Fitting a nanobody to the helices of an ESAT-6-like protein

A helical surface poses a particular chemical problem. Its backbone is largely occupied with its own hydrogen bonds, so a binder must work mainly with side chains, covering the greasy ones while finding partners for any polar groups it buries. Our target, an ESAT-6-like protein from Eubacteriales, presents just such a mixture. The structures and binding outcomes here are all computer predictions, not measurements.

The target sequence: MGTYMKVSTQRLEEDKAAIQNELKGISQSVEELSQEMQLLGQTWEGPAWAAFQNQAASDIENMQAIYEKLSAYISHMEYAAREYRTCENQVGNLIDRIRI

The starting nanobody: QVQLVESGGGSVQAGGSLRLSCVASGDIDSIKFVGWFRQAPGKEREGVAALDIIIDLTYYADSVKGRFTVSLDNAKNTVYLQMNSLKPEDTALYYCAARNTIRILGILGQDDWYWGQGTQVTVSA

In silico complex, binder last:
Amino acid sequence: MGTYMKVSTQRLEEDKAAIQNELKGISQSVEELSQEMQLLGQTWEGPAWAAFQNQAASDIENMQAIYEKLSAYISHMEYAAREYRTCENQVGNLIDRIRI
Amino acid sequence: QVQLVESGGGSVQAGGSLRLSCVASGDIDSIKFVGWFRQAPGKEREGVAALDIIIDLTYYADSVKGRFTVSLDNAKNTVYLQMNSLKPEDTALYYCAARNTIRILGILGQDDWYWGQGTQVTVSA
């Protein structure tokens, strides 16, 4: 029980860190795309530009949606880890009272 | 409902430092981002710094990068803005802000923030 719990918590922290790195990358990509669109928009115009703007807007919406889902997943992982840790502490306190 | 109360503003000479504090209360479990905005006389309010609480990622306006640092003390529900190497153009009313929605385009934009009342920072030449 205790050994299994330690490995599970370590895996959760590793997965959380990996997802956080992905979220940082997504945020960076959105900012870079937005900056490129602003620069191109200074000189580019016409139907091809409008189509590119629409595609870029769609890509940003997709990245926003992924960001929201992964952020919710991190929040769920943190909640689960807290509940698990609370349960483990309650068991530990009970064991300590038995040992005196 | 989120209440934000700023403090720590004041007058300082150029090159000086100040630390602003903002205590958050109310339904703070829903907050996703915290940040700081400022408004100089005759100018629009502009984003200065933001912190994504979930992933601990900070964002800064180009004008303050390297000089300002946003941070959060979870135990005190307090957001800080450490301002170093202050310049006269940093003179403004500084607002604490919180957001309970996720938006990764235009994070320092004005939309969807709860605002504090502001604290004045004045930097003399």

Residues are numbered sequentially along each chain, not by an antibody scheme. The nanobody initially meets the target through two loops, CDR2 (positions 52 to 59 at the interface) and CDR3 (102 to 105). Replacements are always in the nanobody, and each mutant is compared with the parent, the best design so far.

We begin with F33Y in CDR1 and I107T in CDR3, where neither original residue makes steady contact with the target. Predicted affinity decreases, and the model cannot place the mutant reliably. The contacts offer no explanation, though these residues may help support the loops.

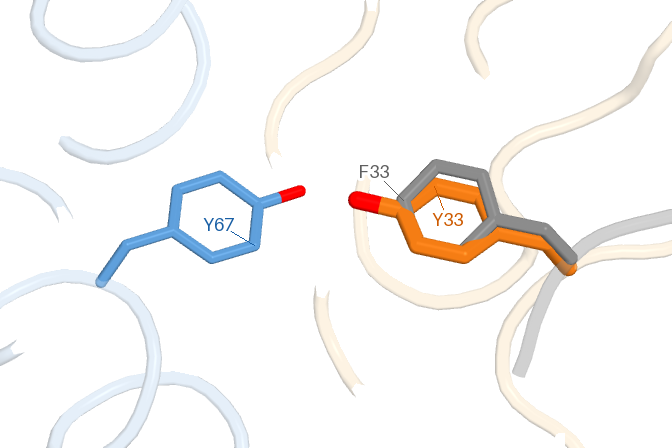
F33Y near target Tyr67, with the old side chain gray, the new one orange and target residues blue, as in all the close-ups. The close-ups each come from a single predicted structure, whose polar contacts are dashed; the discussion ignores those that don't recur across predictions.

In CDR2, Ile54 packs against target Ile74 and hydrogen-bonds through its backbone to target Gln20, while Tyr59 hydrogen-bonds to target Ser27. With I54A and Y59R, computed binding is essentially unchanged, so the parent stays. Ala54 only grazes target Glu78, but the binder's Ile55 takes over both of its former contacts while giving up some of its own packing. Arg59 keeps a bond to target Ser27, adds one to that residue's backbone and lies against target Glu31. The loop seems able to redistribute its contacts.

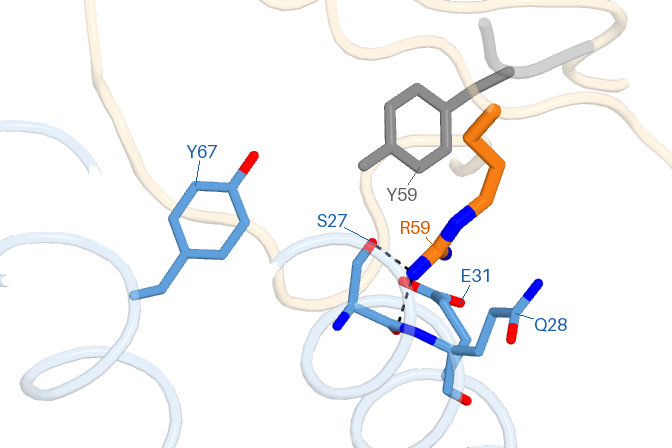
Y59R with target Ser27, Gln28, Glu31 and Tyr67.

I55L and I102L each exchange isoleucine for its isomer. Ile55 rests on target Gln20, Leu23 and Tyr67; Ile102, in CDR3, rests on target Tyr67 and Glu68 and makes a backbone hydrogen bond to target Gln64. This mutant ranks worse and has no dependable docked structure. Size and greasiness are conserved, so the branching of one or both side chains may matter.

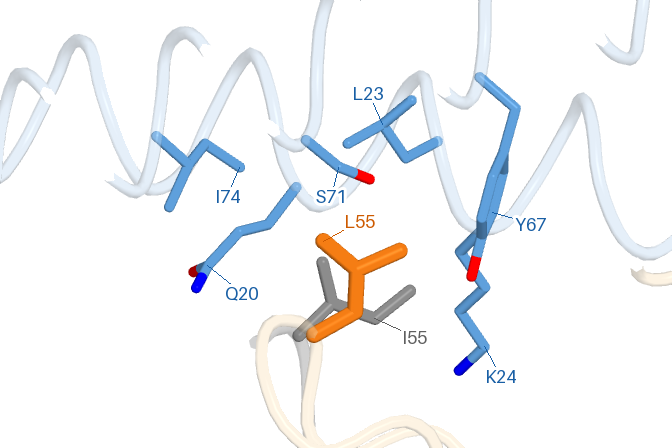
I55L with target Gln20, Leu23, Lys24, Tyr67, Ser71 and Ile74.

I54V and Y59F revisit the residue that touches target Gln20 and Ile74 and the one that bonds to target Ser27. Predicted affinity holds about level, and the pair is not kept. Val54 brushes target Ser71 and Ser75, the binder's Ile55 again compensates, and Phe59 packs against target Ser27. The tyrosine hydroxyl appears dispensable here.

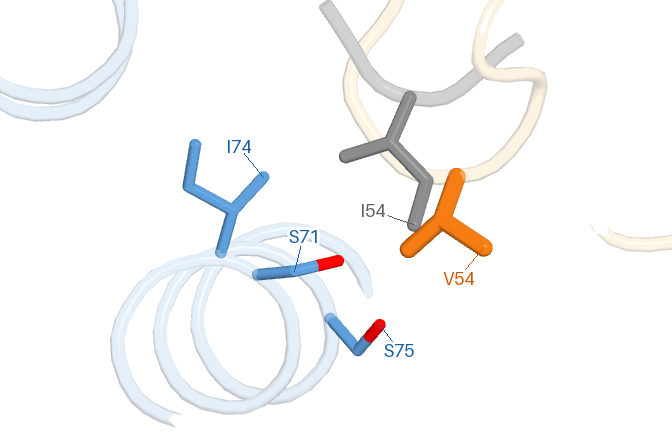
I54V with target Ser71, Ile74 and Ser75.

The next mutant combines D52F, L57W and R103T. Asp52 hydrogen-bonds to target Tyr67, Leu57 lies against target Lys24, and Arg103 just reaches target Gln64. Computed binding goes down, with no trustworthy pose. Phenylalanine cannot make aspartate's hydrogen bond, and two new aromatics may crowd CDR2, but the three effects cannot be separated.

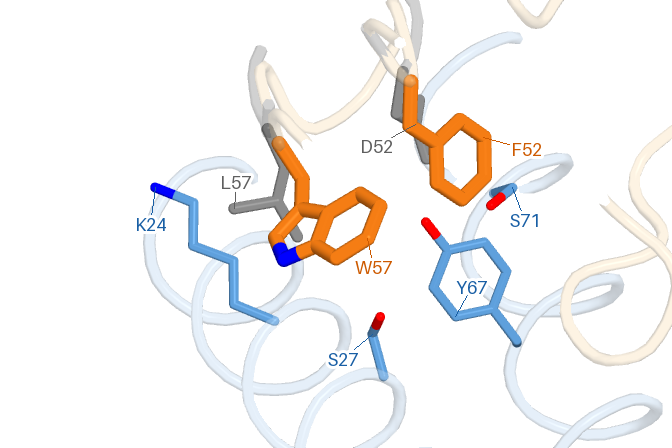
L57W and D52F overlaid on the parent's pose, with target Lys24, Ser27, Tyr67 and Ser71.

Now take Y59L, I102H and I104H. Tyr59 bonds to target Ser27 and Ile102 lies on target Tyr67 and Glu68. Ile104 packs against target Val30, Gln64 and Tyr67, with a backbone hydrogen bond to that glutamine. By the model, the mutant is less likely to bind, and its placement is uncertain. Polar histidine rings may be poor substitutes for aliphatic packing.

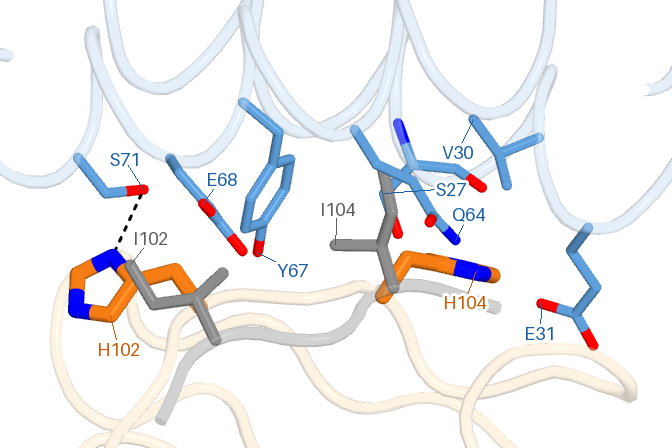
I104H and I102H with target Ser27, Val30, Glu31, Gln64, Tyr67, Glu68 and Ser71.

I104F changes only the side chain that sits among target Val30, Gln64 and Tyr67. It is expected to reduce affinity, and no convincing complex emerges. Phenylalanine is thoroughly hydrophobic, so the likely trouble is shape: a broad, rigid ring may not fit where a branched chain does.

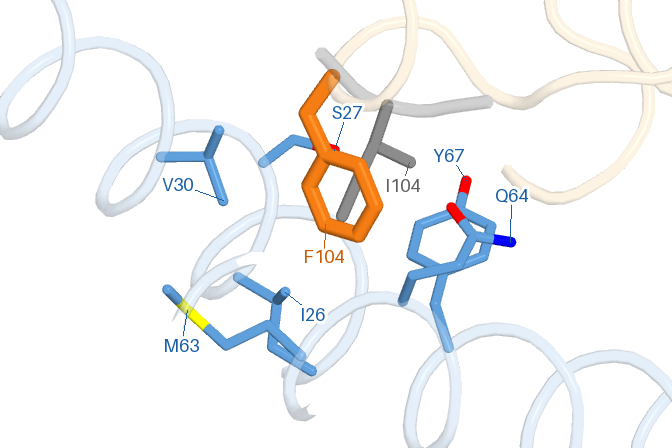
I104F with target Ile26, Ser27, Val30, Met63, Gln64 and Tyr67.

D52Y and I102Q alter two neighbors of target Tyr67, the aspartate that bonds to it and the isoleucine that packs on it. Predicted affinity falls, and the binding mode is unresolved. Both new side chains reach farther than the old ones, and either could disturb the fit around the ring.

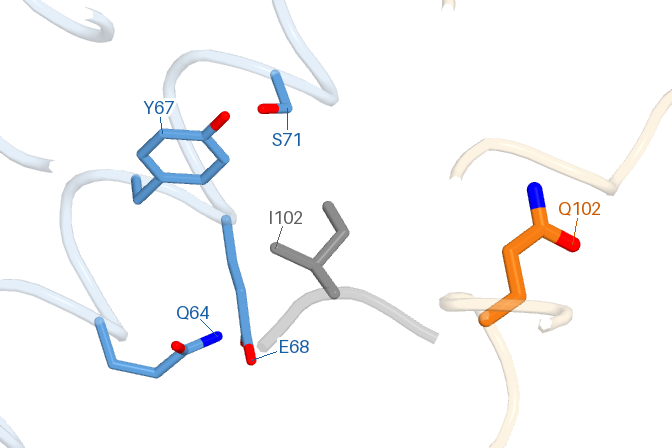
I102Q overlaid on the parent's pose, with target Gln64, Tyr67, Glu68 and Ser71.

D52T replaces the hydrogen-bond partner of target Tyr67 on its own. The mutant ranks worse, again without a reliable pose. Threonine is small and polar, but its hydroxyl probably cannot match a carboxylate's reach or strength as an acceptor. The same loss could contribute in both earlier mutants at this position.

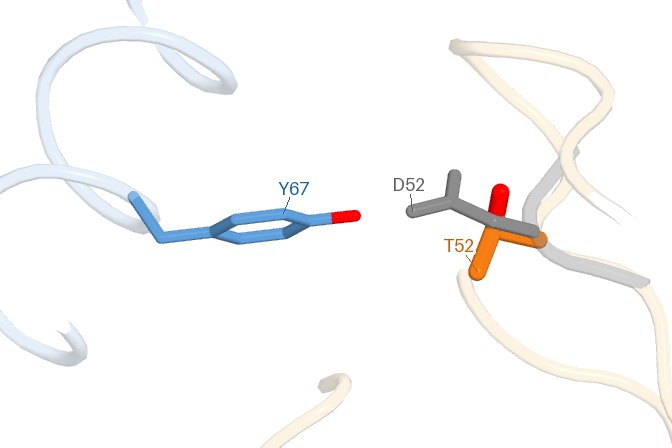
D52T overlaid on the parent's pose, with target Tyr67.

I102N puts a short amide in place of the isoleucine lying on target Tyr67 and Glu68. Predicted affinity increases, and this mutant becomes the parent. Asn102 keeps the backbone bond to target Gln64 but gives up the packing. Elsewhere, Tyr59 settles against target Ser27 and Ile104 stops packing on target Gln64. The contacts do not clearly explain the gain; perhaps a more compact residue lets the loop seat more easily.

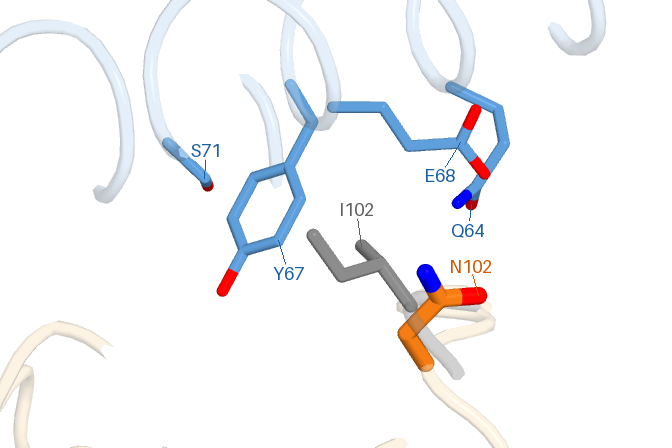
I102N with target Gln64, Tyr67, Glu68 and Ser71.

In this parent, Leu57 packs against target Leu23 and Lys24. Introducing L57K makes computed binding go down and leaves the docking uncertain. In the parent's orientation, the replacement would presumably trade a greasy contact for a positive charge beside the target's own lysine.

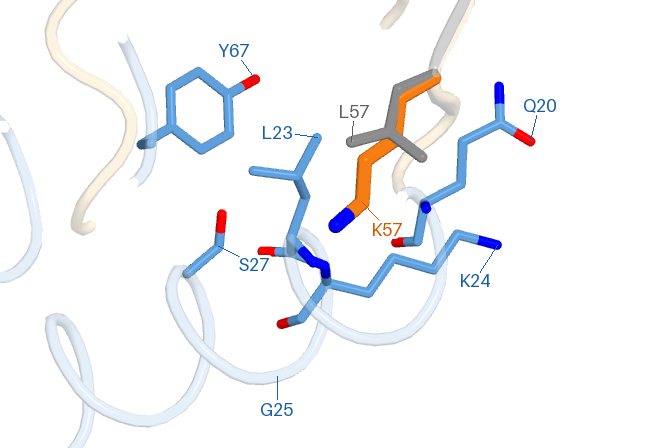
L57K overlaid on the parent's pose, with target Gln20, Leu23, Lys24, Gly25, Ser27 and Tyr67.

I55Q and I104Y touch both loops. Ile55 now packs on target Leu23, Ser71 and Ile74, with a backbone bond to target Gln20, and Ile104 packs on target Val30 and Tyr67. Predicted affinity decreases sharply, and the model finds no settled pose. Two hydrophobic anchors are probably compromised together, one by an amide and the other by a bulky ring.

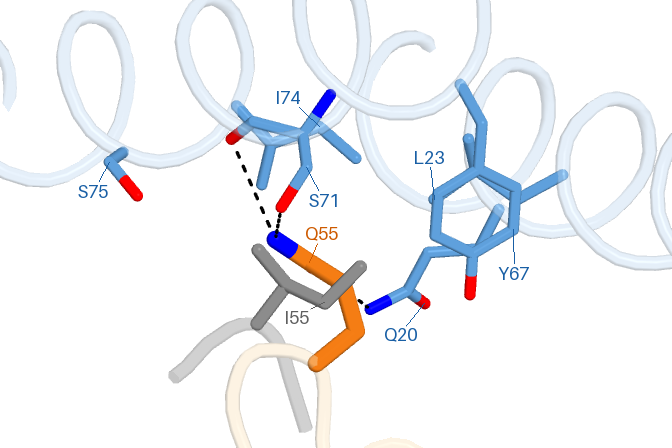
I55Q with target Gln20, Leu23, Tyr67, Ser71, Ile74 and Ser75.

N102S, I104P and G106Y all fall in CDR3, where the backbones of Asn102 and Ile104 bond to target Gln64 and that of Gly106 to target Glu31. The combination is expected to reduce affinity, and it yields no credible complex. Proline is one suspect, since it lacks an amide hydrogen and constrains the backbone, but the other replacements may contribute.

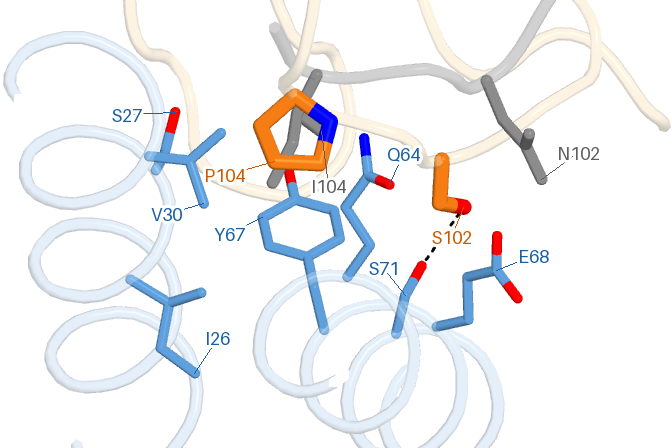
I104P and N102S with target Ile26, Ser27, Val30, Gln64, Tyr67, Glu68 and Ser71.

L57K returns, accompanied by I104L and G106R. The outgoing residues are Leu57 on target Leu23 and Lys24, Ile104 on target Val30 and Tyr67, and Gly106 with its bond to target Glu31. This mutant ranks better, and all three replacements are carried forward. The pose shifts, and Lys57 hydrogen-bonds to target Ser27 and forms a salt bridge with target Glu31. Leu104 preserves the isoleucine's contacts, while Arg106 has no steady partner. Asn102 gains packing on target Tyr67, and Leu105 on target Ile60. Since L57K alone lowers predicted affinity, the lysine's value seems to depend on its companions, which may help bring it to the glutamate.

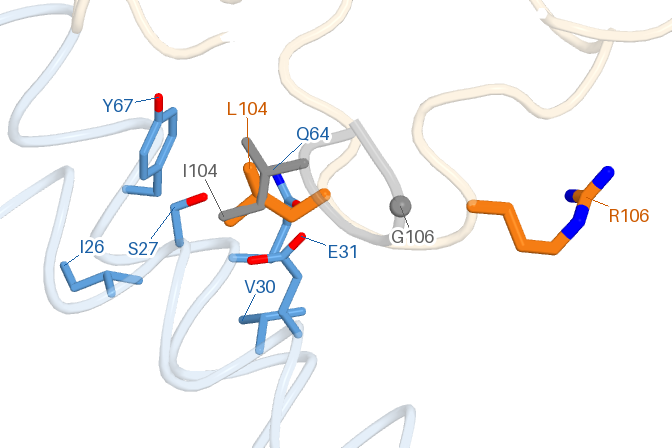
I104L and G106R with target Ile26, Ser27, Val30, Glu31, Gln64 and Tyr67.

R103D reverses the charge of a residue that makes only glancing contact with target Gln64. Computed binding goes down. Asp103 grazes the same glutamine, so direct contacts do not account for the loss. Longer-range repulsion from target glutamates is one possibility.

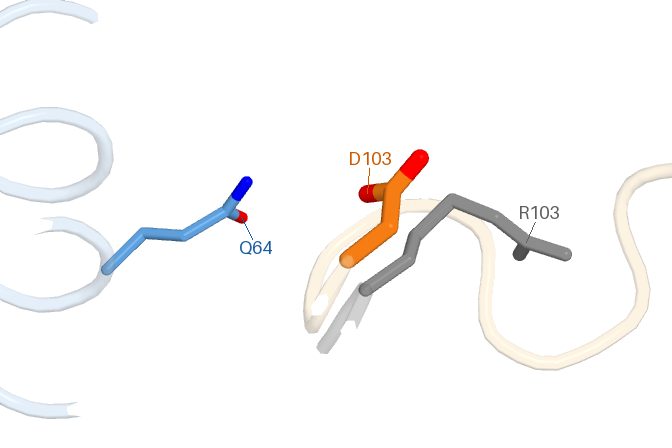
R103D with target Gln64.

R103Y and L104M replace that lightly touching arginine and the leucine on target Val30 and Tyr67. By the model, the mutant is much less likely to bind, and it has no well-defined pose. Flexible, unbranched methionine may fill the space poorly, though losing the arginine could also be responsible.

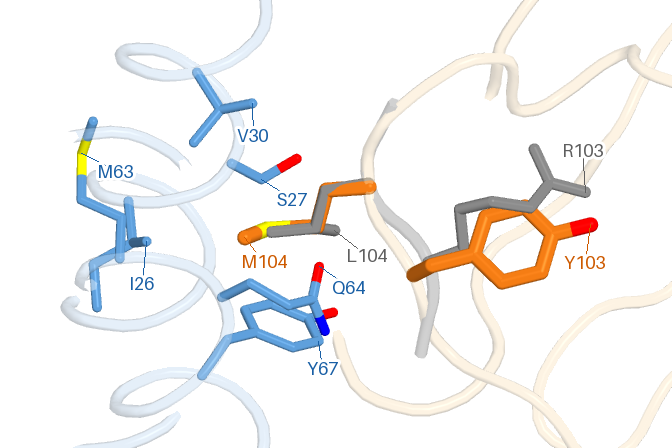
L104M and R103Y with target Ile26, Ser27, Val30, Met63, Gln64 and Tyr67.

L104S acts alone on the leucine packed against target Val30 and Tyr67. Predicted affinity drops steeply, with no reliable docking. Serine could in principle keep the backbone bond to target Gln64, which suggests that the nonpolar side chain is what cannot be spared.

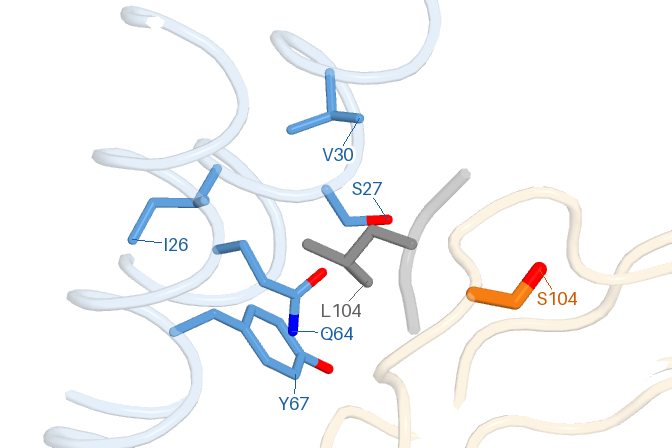
L104S overlaid on the parent's pose, with target Ile26, Ser27, Val30, Gln64 and Tyr67.

Consider N102V with I107P. Asn102 packs on target Tyr67 and bonds through its backbone to target Gln64, whereas Ile107 has no lasting contact. The pair is expected to enhance affinity and is kept. Val102 retains both contacts, and Pro107 has no steady partner either. The binder's Lys32 gains a hydrogen bond to target Ser75, while Thr101 packs on target Glu68 and Leu104 on target Ser27. Valine may offer a compact nonpolar surface and proline may stiffen the loop, but neither can be credited alone.

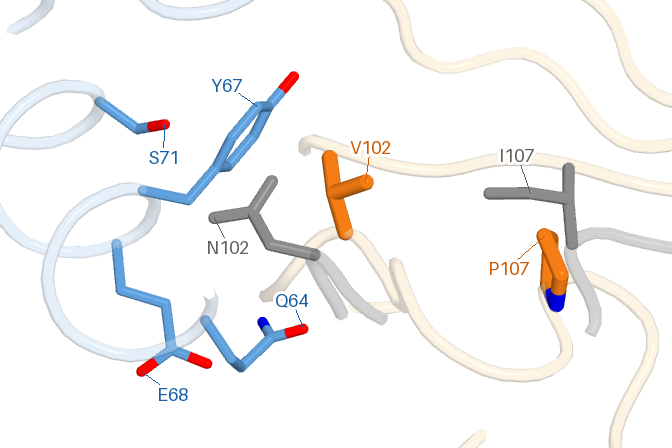
N102V and I107P with target Gln64, Tyr67, Glu68 and Ser71.

That mutant is the best design overall. It differs from the start by L57K, I102V, I104L, G106R and I107P, ranks far better in predicted binding, and has a confidently modelled interface.

Its sequence: QVQLVESGGGSVQAGGSLRLSCVASGDIDSIKFVGWFRQAPGKEREGVAALDIIIDKTYYADSVKGRFTVSLDNAKNTVYLQMNSLKPEDTALYYCAARNTVRLLRPLGQDDWYWGQGTQVTVSA

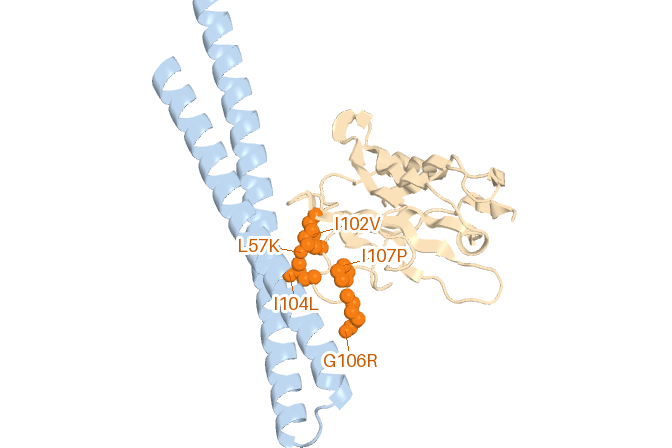
The final complex, with the target pale blue, the nanobody pale orange and the side chains that differ from the start as orange spheres.

What does this target want from a binder? The predictions favor an interface built around target Tyr67 and Gln64. Binder position 104 is best filled by leucine or isoleucine, packed between target Val30 and Tyr67, with Leu105 alongside on target Ile60. Position 102 suits a compact residue such as valine or asparagine, and the backbone at both 102 and 104 should remain able to bond to target Gln64. In CDR2, the model favors aspartate at 52 as the partner of target Tyr67 and isoleucine at 55 against target Leu23, although 55 is only varied alongside other positions. Lysine at 57 is favored in the company of Leu104 and Arg106, where it reaches target Glu31. Positions 54 and 59 look more forgiving.

The predictions argue against an aromatic or small polar residue at 104, giving up the aspartate at 52, and a negative charge at 103. They also caution against judging a replacement apart from its neighbors, since the same lysine can belong to a worse design or a better one.